Designing a minibinder against the Orientia ATP synthase epsilon chain

Our target is the ATP synthase epsilon chain from Orientia, with this sequence: MKPINSTTLIVKILALEKIIYNNNTVDMLVLPGLEGVLAVLPQHLPMLVVLKFGIVEVHYNDRNIDRFTISGGIVKVDSQVVDIISMFAMNCTHIDGLKIKAKIEEINAVTSSKQSTLLQEEHKFLIANLELLS

We start from this minibinder: GITLEDLFDVEVIREDDEEDEEIEFEEALELAEEDDEDYEVILEPKEPNGGGTFFAFDYLKEKFPNYFALVSEAKIKDGKVIVKFLLVKKR

In silico complex, binder last:
């Protein structure tokens, strides 16, 4: 018999340590784990999951799904609390091919000798998102 | 206490405009206080277990407080989870 208040997850997505998403009504979380896609439900043993580039699905309030592309990262699961820690994340409803191409052009305009590692990783992330639109 | 090198074979690459440089982890610890460059830390577990990644994340955050510690790549090779962290200088 489980307490009724343990039927949801509290999910945060942090990109560069900044909270970009916070939802405490989550029924199920679907993650692009290194070894394959996995689902996280309430009432979990503590665990850490290593993510690859892919789509995070946040299923909440029965029928709603928020989707994010994520550049990889670490997920820390402890009871009802899930922290998704990544470099980059993009809400799939905001993925716009023209805006992505424009941002790629901006990055390409920076000379290669001046591109930071982080800028190079952002470039890879944006290209991968553009490929998803096809 | 337990160090990162107790659990992992550690490769550190210091990012440089001219040429990236492989350095020892202890050297990176000493340089990081003054340094403006980013680092790559590639961790290969000494044993096939994968359980050390959480320790590594917390360890890197503690030892490099002026840097973001970010997972940029991960792969499985011969039953080991190999993880690459980026240490990106905070501004």
């Amino acid at each position: 018999m489980k307490p009724i208040n343990s039927t949801t997850l509290i999910v945060k997505i942090l990109a560069l340590e900044k909270i970009i998403y916070n939802n405490n009504t989550v029924d199920m979380l679907v993650l692009p784990g290194l070894e394959g896609v996995l689902a996280v439900l309430p009432q979990h043993l503590p665990m850490l999951v290593v993510l690859k580039f892919g789509i995070v699905e946040v299923h909440y309030n029965d029928r709603n799904i928020d989707r994010f592309t994520i550049s990889g990262g670490i997920v820390k699961v402890d009871s009802q609390v899930v922290d998704i820690i990544s470099m980059f994340a993009m809400n799939c409803t905001h993925i716009d091919g023209l805006k992505i191409k424009a941002k790629i052009e901006e990055i390409n305009a920076v000379t290669s000798s001046k591109q930071s590692t982080l800028l190079q990783e952002e470039h890879k992330f944006l290209i991968a998102n553009l490929e998803l639109l096809s | 206490g337990i160090t990162l090198e107790d659990l992992f074979d550690v490769e550190v690459i210091r990012e440089d405009d001219e040429e990236d440089e492989e350095i020892e982890f202890e050297e990176a610890l000493e340089l990081a206080e003054e340094d403006d460059e980013d680092y790559e830390v590639i961790l290969e577990p000494k044993e096939p277990n994968g359980g050390g990644t959480f320790f590594a994340f917390d360890y890197l955050k503690e030892k490099f407080p002026n840097y973001f510690a970010l997972v940029s790549e991960a792969k499985i090779k011969d039953g080991k989870v190999i993880v690459k962290f980026l240490l990106v200088k905070k501004r």

Every structure and outcome here is computed, not measured.

Our first trial is K84->I + L86->A, and predicted binding weakens. The binder's L86, on strand 4, rests against the target's M87 and T117, which alanine no longer reaches. Position 84 makes no lasting contact either way, so the lost leucine is the likelier cause.

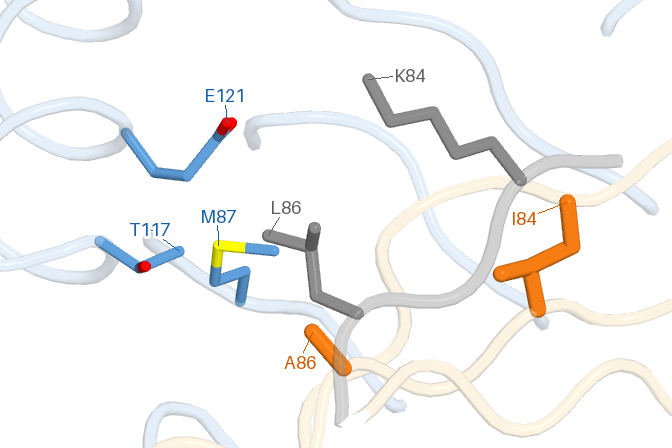
Here are L86->A and K84->I, with old side chains gray, new ones orange, and target residues M87, T117 and E121 blue. These views use one predicted model apiece and draw its polar contacts as dashes; the text goes by what most predictions agree on, which may be fewer bonds.

Next comes D38->E + F68->T, and predicted affinity holds about steady. The longer loop residue E38 hydrogen-bonds to the target's S116 and the backbone of T117. On strand 3, threonine gives up the ring's contact with target L16 but hydrogen-bonds to E17. These changes may offset each other, and we keep the starting design.

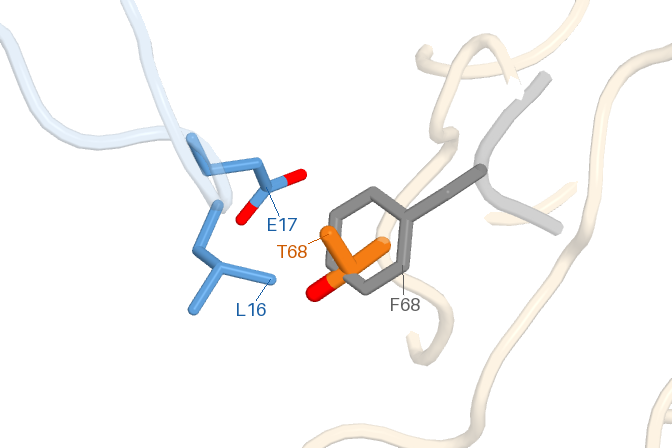
F68->T is shown beside target residues L16 and E17.

For D9->E, the computed verdict is neutral. This strand 1 position keeps its negative charge and has no steady contact with the target in either form. The substitution is not kept.

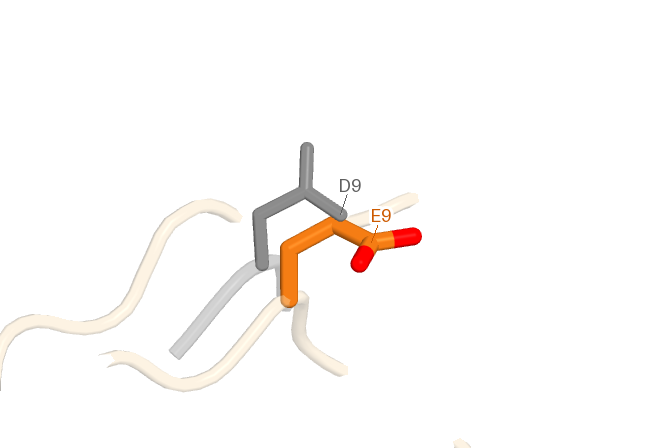
This is D9->E, with no target residue near enough to draw.

The K75->E + I76->L + L86->E mutant should bind less tightly than the starting design. The binder's I76 normally meets the target's L34 and E35, with K75 grazing L34, but the mutant cannot be placed reliably. A charge where L86 lay against target M87 is one plausible cause.

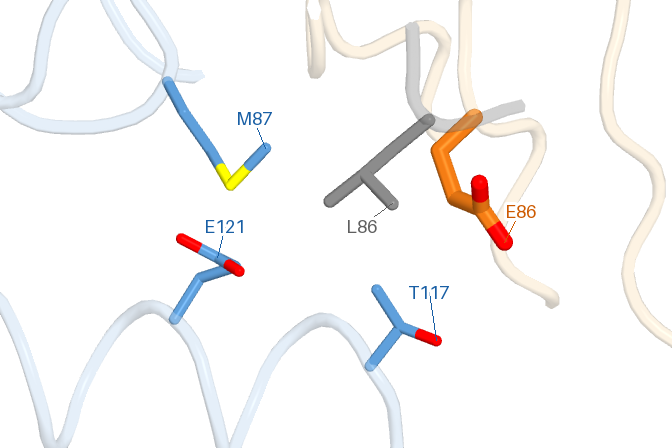
L86->E appears with target residues M87, T117 and E121.

With D38->L + L70->W + K75->L, binding is again predicted to weaken, and the binder's placement is uncertain. D38 and K75 only brush the target, whereas L70, on strand 3, sits against its L16 and M87. Tryptophan may be too bulky there, though this trial cannot separate the substitutions.

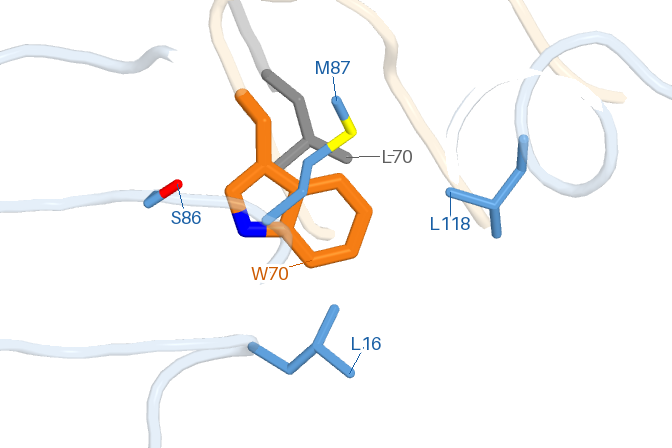
L70->W is drawn among target residues L16, S86, M87 and L118.

Now we take F68->L, and predicted affinity improves greatly. Leucine stays against the target's E17 and lets go of L16. On binder helix 2, T53 moves from target L48 to I74, F54 gains target I85, and K61 reaches E17, while the binder's K90 loses its salt bridge to E17. Perhaps a smaller, still hydrophobic side chain lets the helix settle better, a benefit not seen in the trial with polar threonine. This becomes the best design so far.

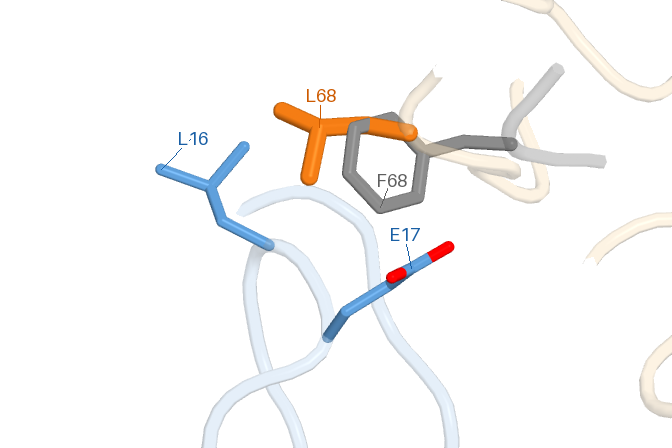
Here is F68->L next to target residues L16 and E17.

The computed verdict on V71->T + I76->L + V88->Y is a large loss. The original side chains all make nonpolar contacts: V71 with the target's G73 and I74, I76 with its V50, and V88 with its L118. Added polarity or altered shape may spoil that fit, but there is no dependable bound structure to tell us.

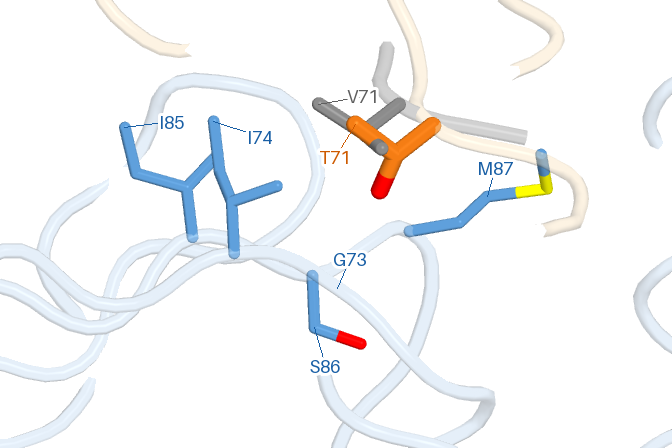
V71->T is shown with target residues G73, I74, I85, S86 and M87.

The K61->S mutant should hold the target less tightly than the best design so far. Lysine reaches from helix 2 to lie against the target's E17, and serine loses that contact. Both its length and its positive charge probably suit lysine to this acidic neighbour.

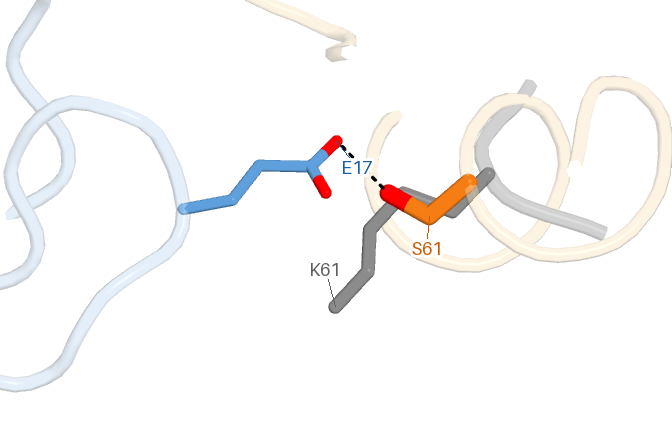
K61->S appears beside target residue E17.

With G52->D + K75->A, predicted binding improves. Glycine 52 made no steady contact, but aspartate forms a salt bridge from helix 2 to the target's K76. Position 75 only skims target L34 and V50, before and after. Nearby, binder V71 shifts from target I74 to I85, and binder A74 picks up I74. The charge pair is a tempting explanation, but it is not tested alone. We carry both substitutions forward.

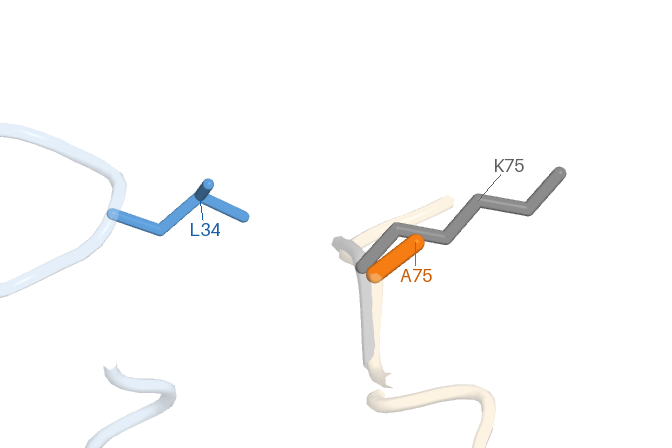
K75->A is drawn near target residue L34.

Next is V41->I + G50->P + T53->A, and expected affinity rises. In a binder loop, P50 makes a new contact with the target's M47. A53 only grazes target L48 and I74, where threonine pressed on I74, and position 41, on strand 2, makes no lasting contact. Binder V71 returns to I74, and the D52 salt bridge disappears. These contacts do not clearly explain the gain. All three substitutions join the best design so far.

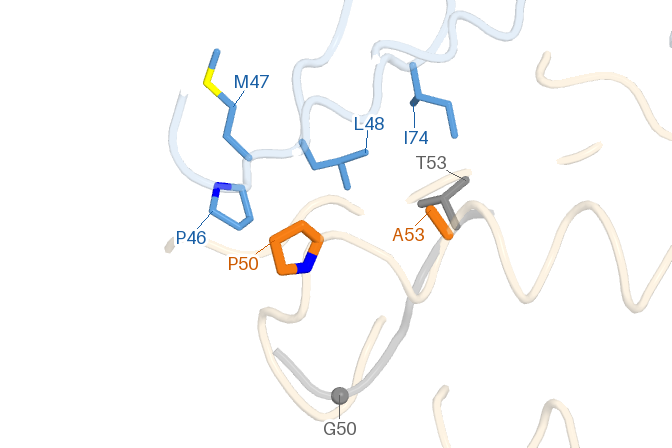
T53->A and G50->P are shown with target residues P46, M47, L48 and I74.

For F57->K, the prediction is a heavy loss. The ring of F57, on helix 2, lies against the target's L14, E17 and I85, and with lysine no reliable binding position emerges. A flexible, charged side chain is presumably a poor partner for L14 and I85, even with a glutamate nearby.

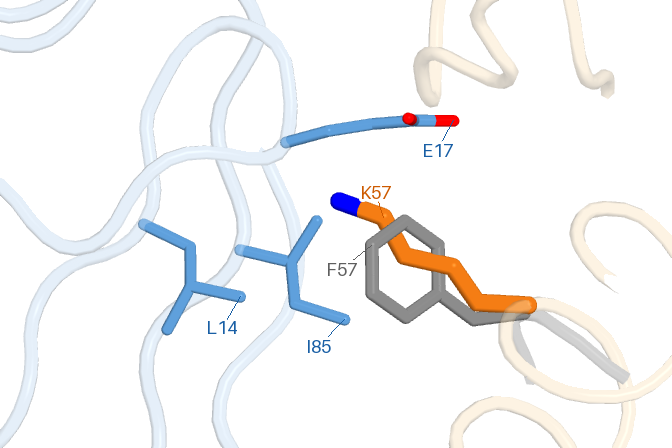
F57->K is laid onto the earlier design's pose, beside target residues L14, E17 and I85.

The F54->V mutant should bind far less tightly than the best design so far. The binder's F54 spreads across the target's L48, I74, V75, K76, D83 and I85, while valine keeps only K76. Being hydrophobic is apparently not enough here without the reach and breadth of the ring.

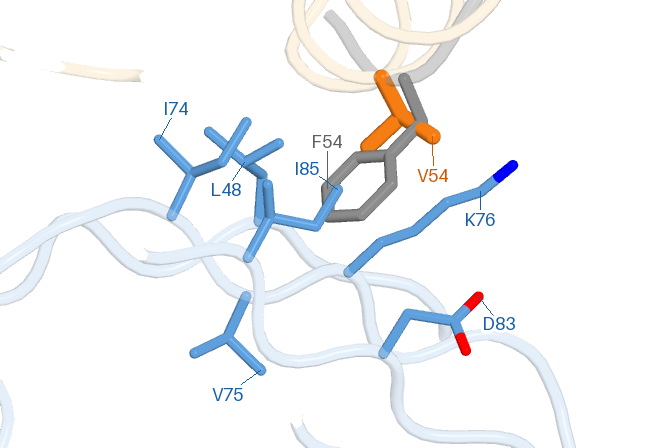
F54->V appears among target residues L48, I74, V75, K76, D83 and I85.

With F54->Q + A75->H + V81->L, modelled binding weakens. Of the ring's target partners, glutamine keeps only L48. On strand 4, L81 loses valine's firm contact with target L48 and V50, and H75 stays marginal. The binder shifts: its D16 and D20 find target K114 and its E40 finds T117, but F57 leaves target L14, and both F57 and K61 leave E17. The new polar contacts seem not to repay the lost packing.

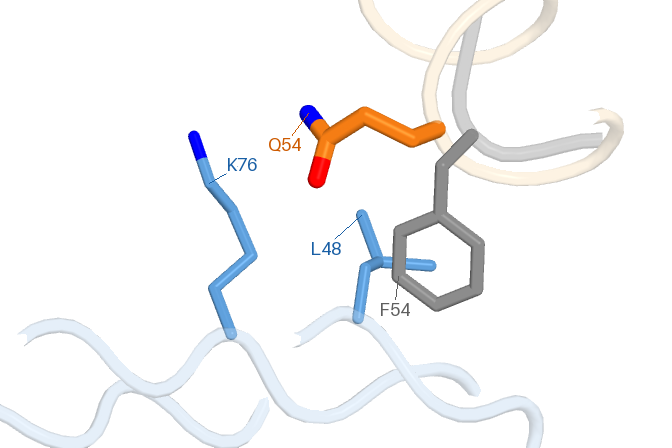
F54->Q is shown near target residues L48 and K76, with the old binder laid onto the new pose.

We turn to G51->R + S72->F + L86->G, and predicted affinity falls sharply. R51 finds no steady partner. F72 reaches the target's M87 and T117, where serine only brushed M87, but G86 gives up T117 and binder F57 loses target E17. The new ring may be unable to stand in for L86, and glycine may also loosen strand 4.

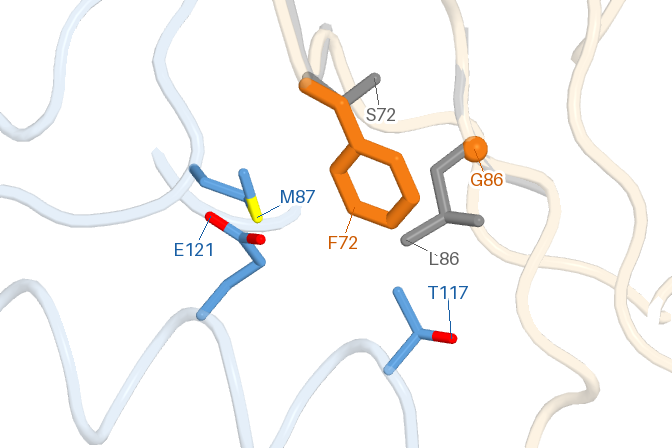
S72->F and L86->G are drawn with target residues M87, T117 and E121.

A69->S comes out neutral in the prediction. This strand 3 residue hydrogen-bonds to the target's E17 through the backbone, which serine does too. We stay with alanine.

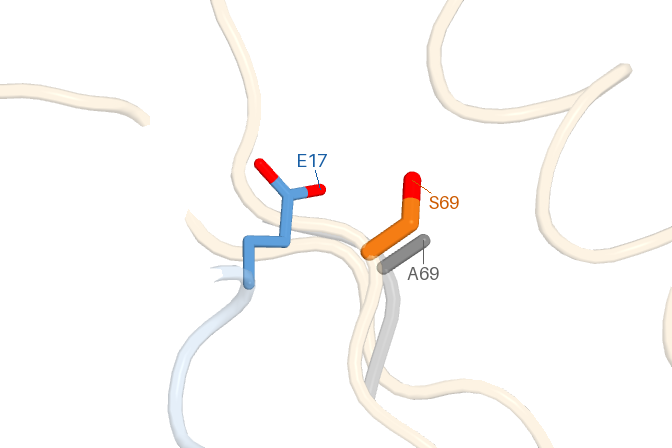
Here is A69->S beside target residue E17.

The P50->G mutant should bind about as well as the best design so far. Going back to glycine removes the contact with the target's M47 at little apparent cost, suggesting that the earlier gain owed more to V41->I, T53->A or both. Proline stays in the design.

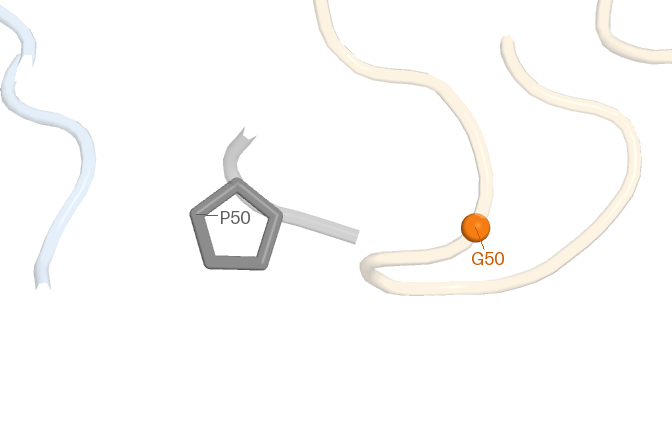
P50->G is shown with the old binder laid onto the new pose and no target residue near enough to draw.

With A69->R + L86->V, predicted binding weakens greatly. Arginine keeps the backbone hydrogen bond and adds a salt bridge to the target's E17, and valine still touches target T117. Yet binder F57 and K61 both lose E17, and F57 also loses target L14. Arginine may be crowding out helix 2, although the shorter valine could share the blame.

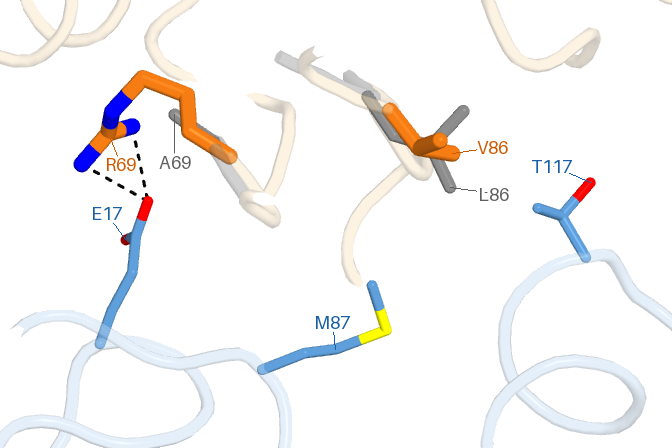
A69->R and L86->V appear with target residues E17, M87 and T117.

The best design overall carries V41->I + G50->P + G52->D + T53->A + F68->L + K75->A. Its interface is modelled with confidence, and it is predicted to bind far better than the start. Here is its sequence: GITLEDLFDVEVIREDDEEDEEIEFEEALELAEEDDEDYEIILEPKEPNPGDAFFAFDYLKEKFPNYLALVSEAAIKDGKVIVKFLLVKKR

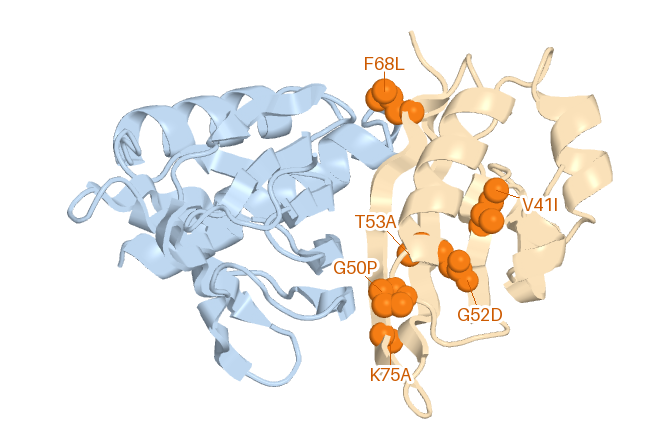
This is the whole final complex, with the target pale blue, the binder pale orange, and side chains that differ from the start as orange spheres.

So what does this target want? The predictions favor phenylalanines at binder positions 54 and 57, covering the target's hydrophobic surface around L14, L48, I74 and I85. Beside target E17, they favor leucine at 68, lysine at 61 and a small residue at 69 that keeps the backbone hydrogen bond. The binder's nonpolar L70, V71, A74, I76, V81, L86 and V88 complete the packing, though none was tested alone. Aspartate at 52, isoleucine at 41 and alanines at 53 and 75 are favored only as parts of groups, and proline at 50 looks optional.

The predictions argue against shrinking the ring at 54, putting a charge at 57 or shortening K61, and every combination that replaced L86 fared worse. They also warn against gaining a salt bridge or hydrogen bond at the expense of the packing of helix 2.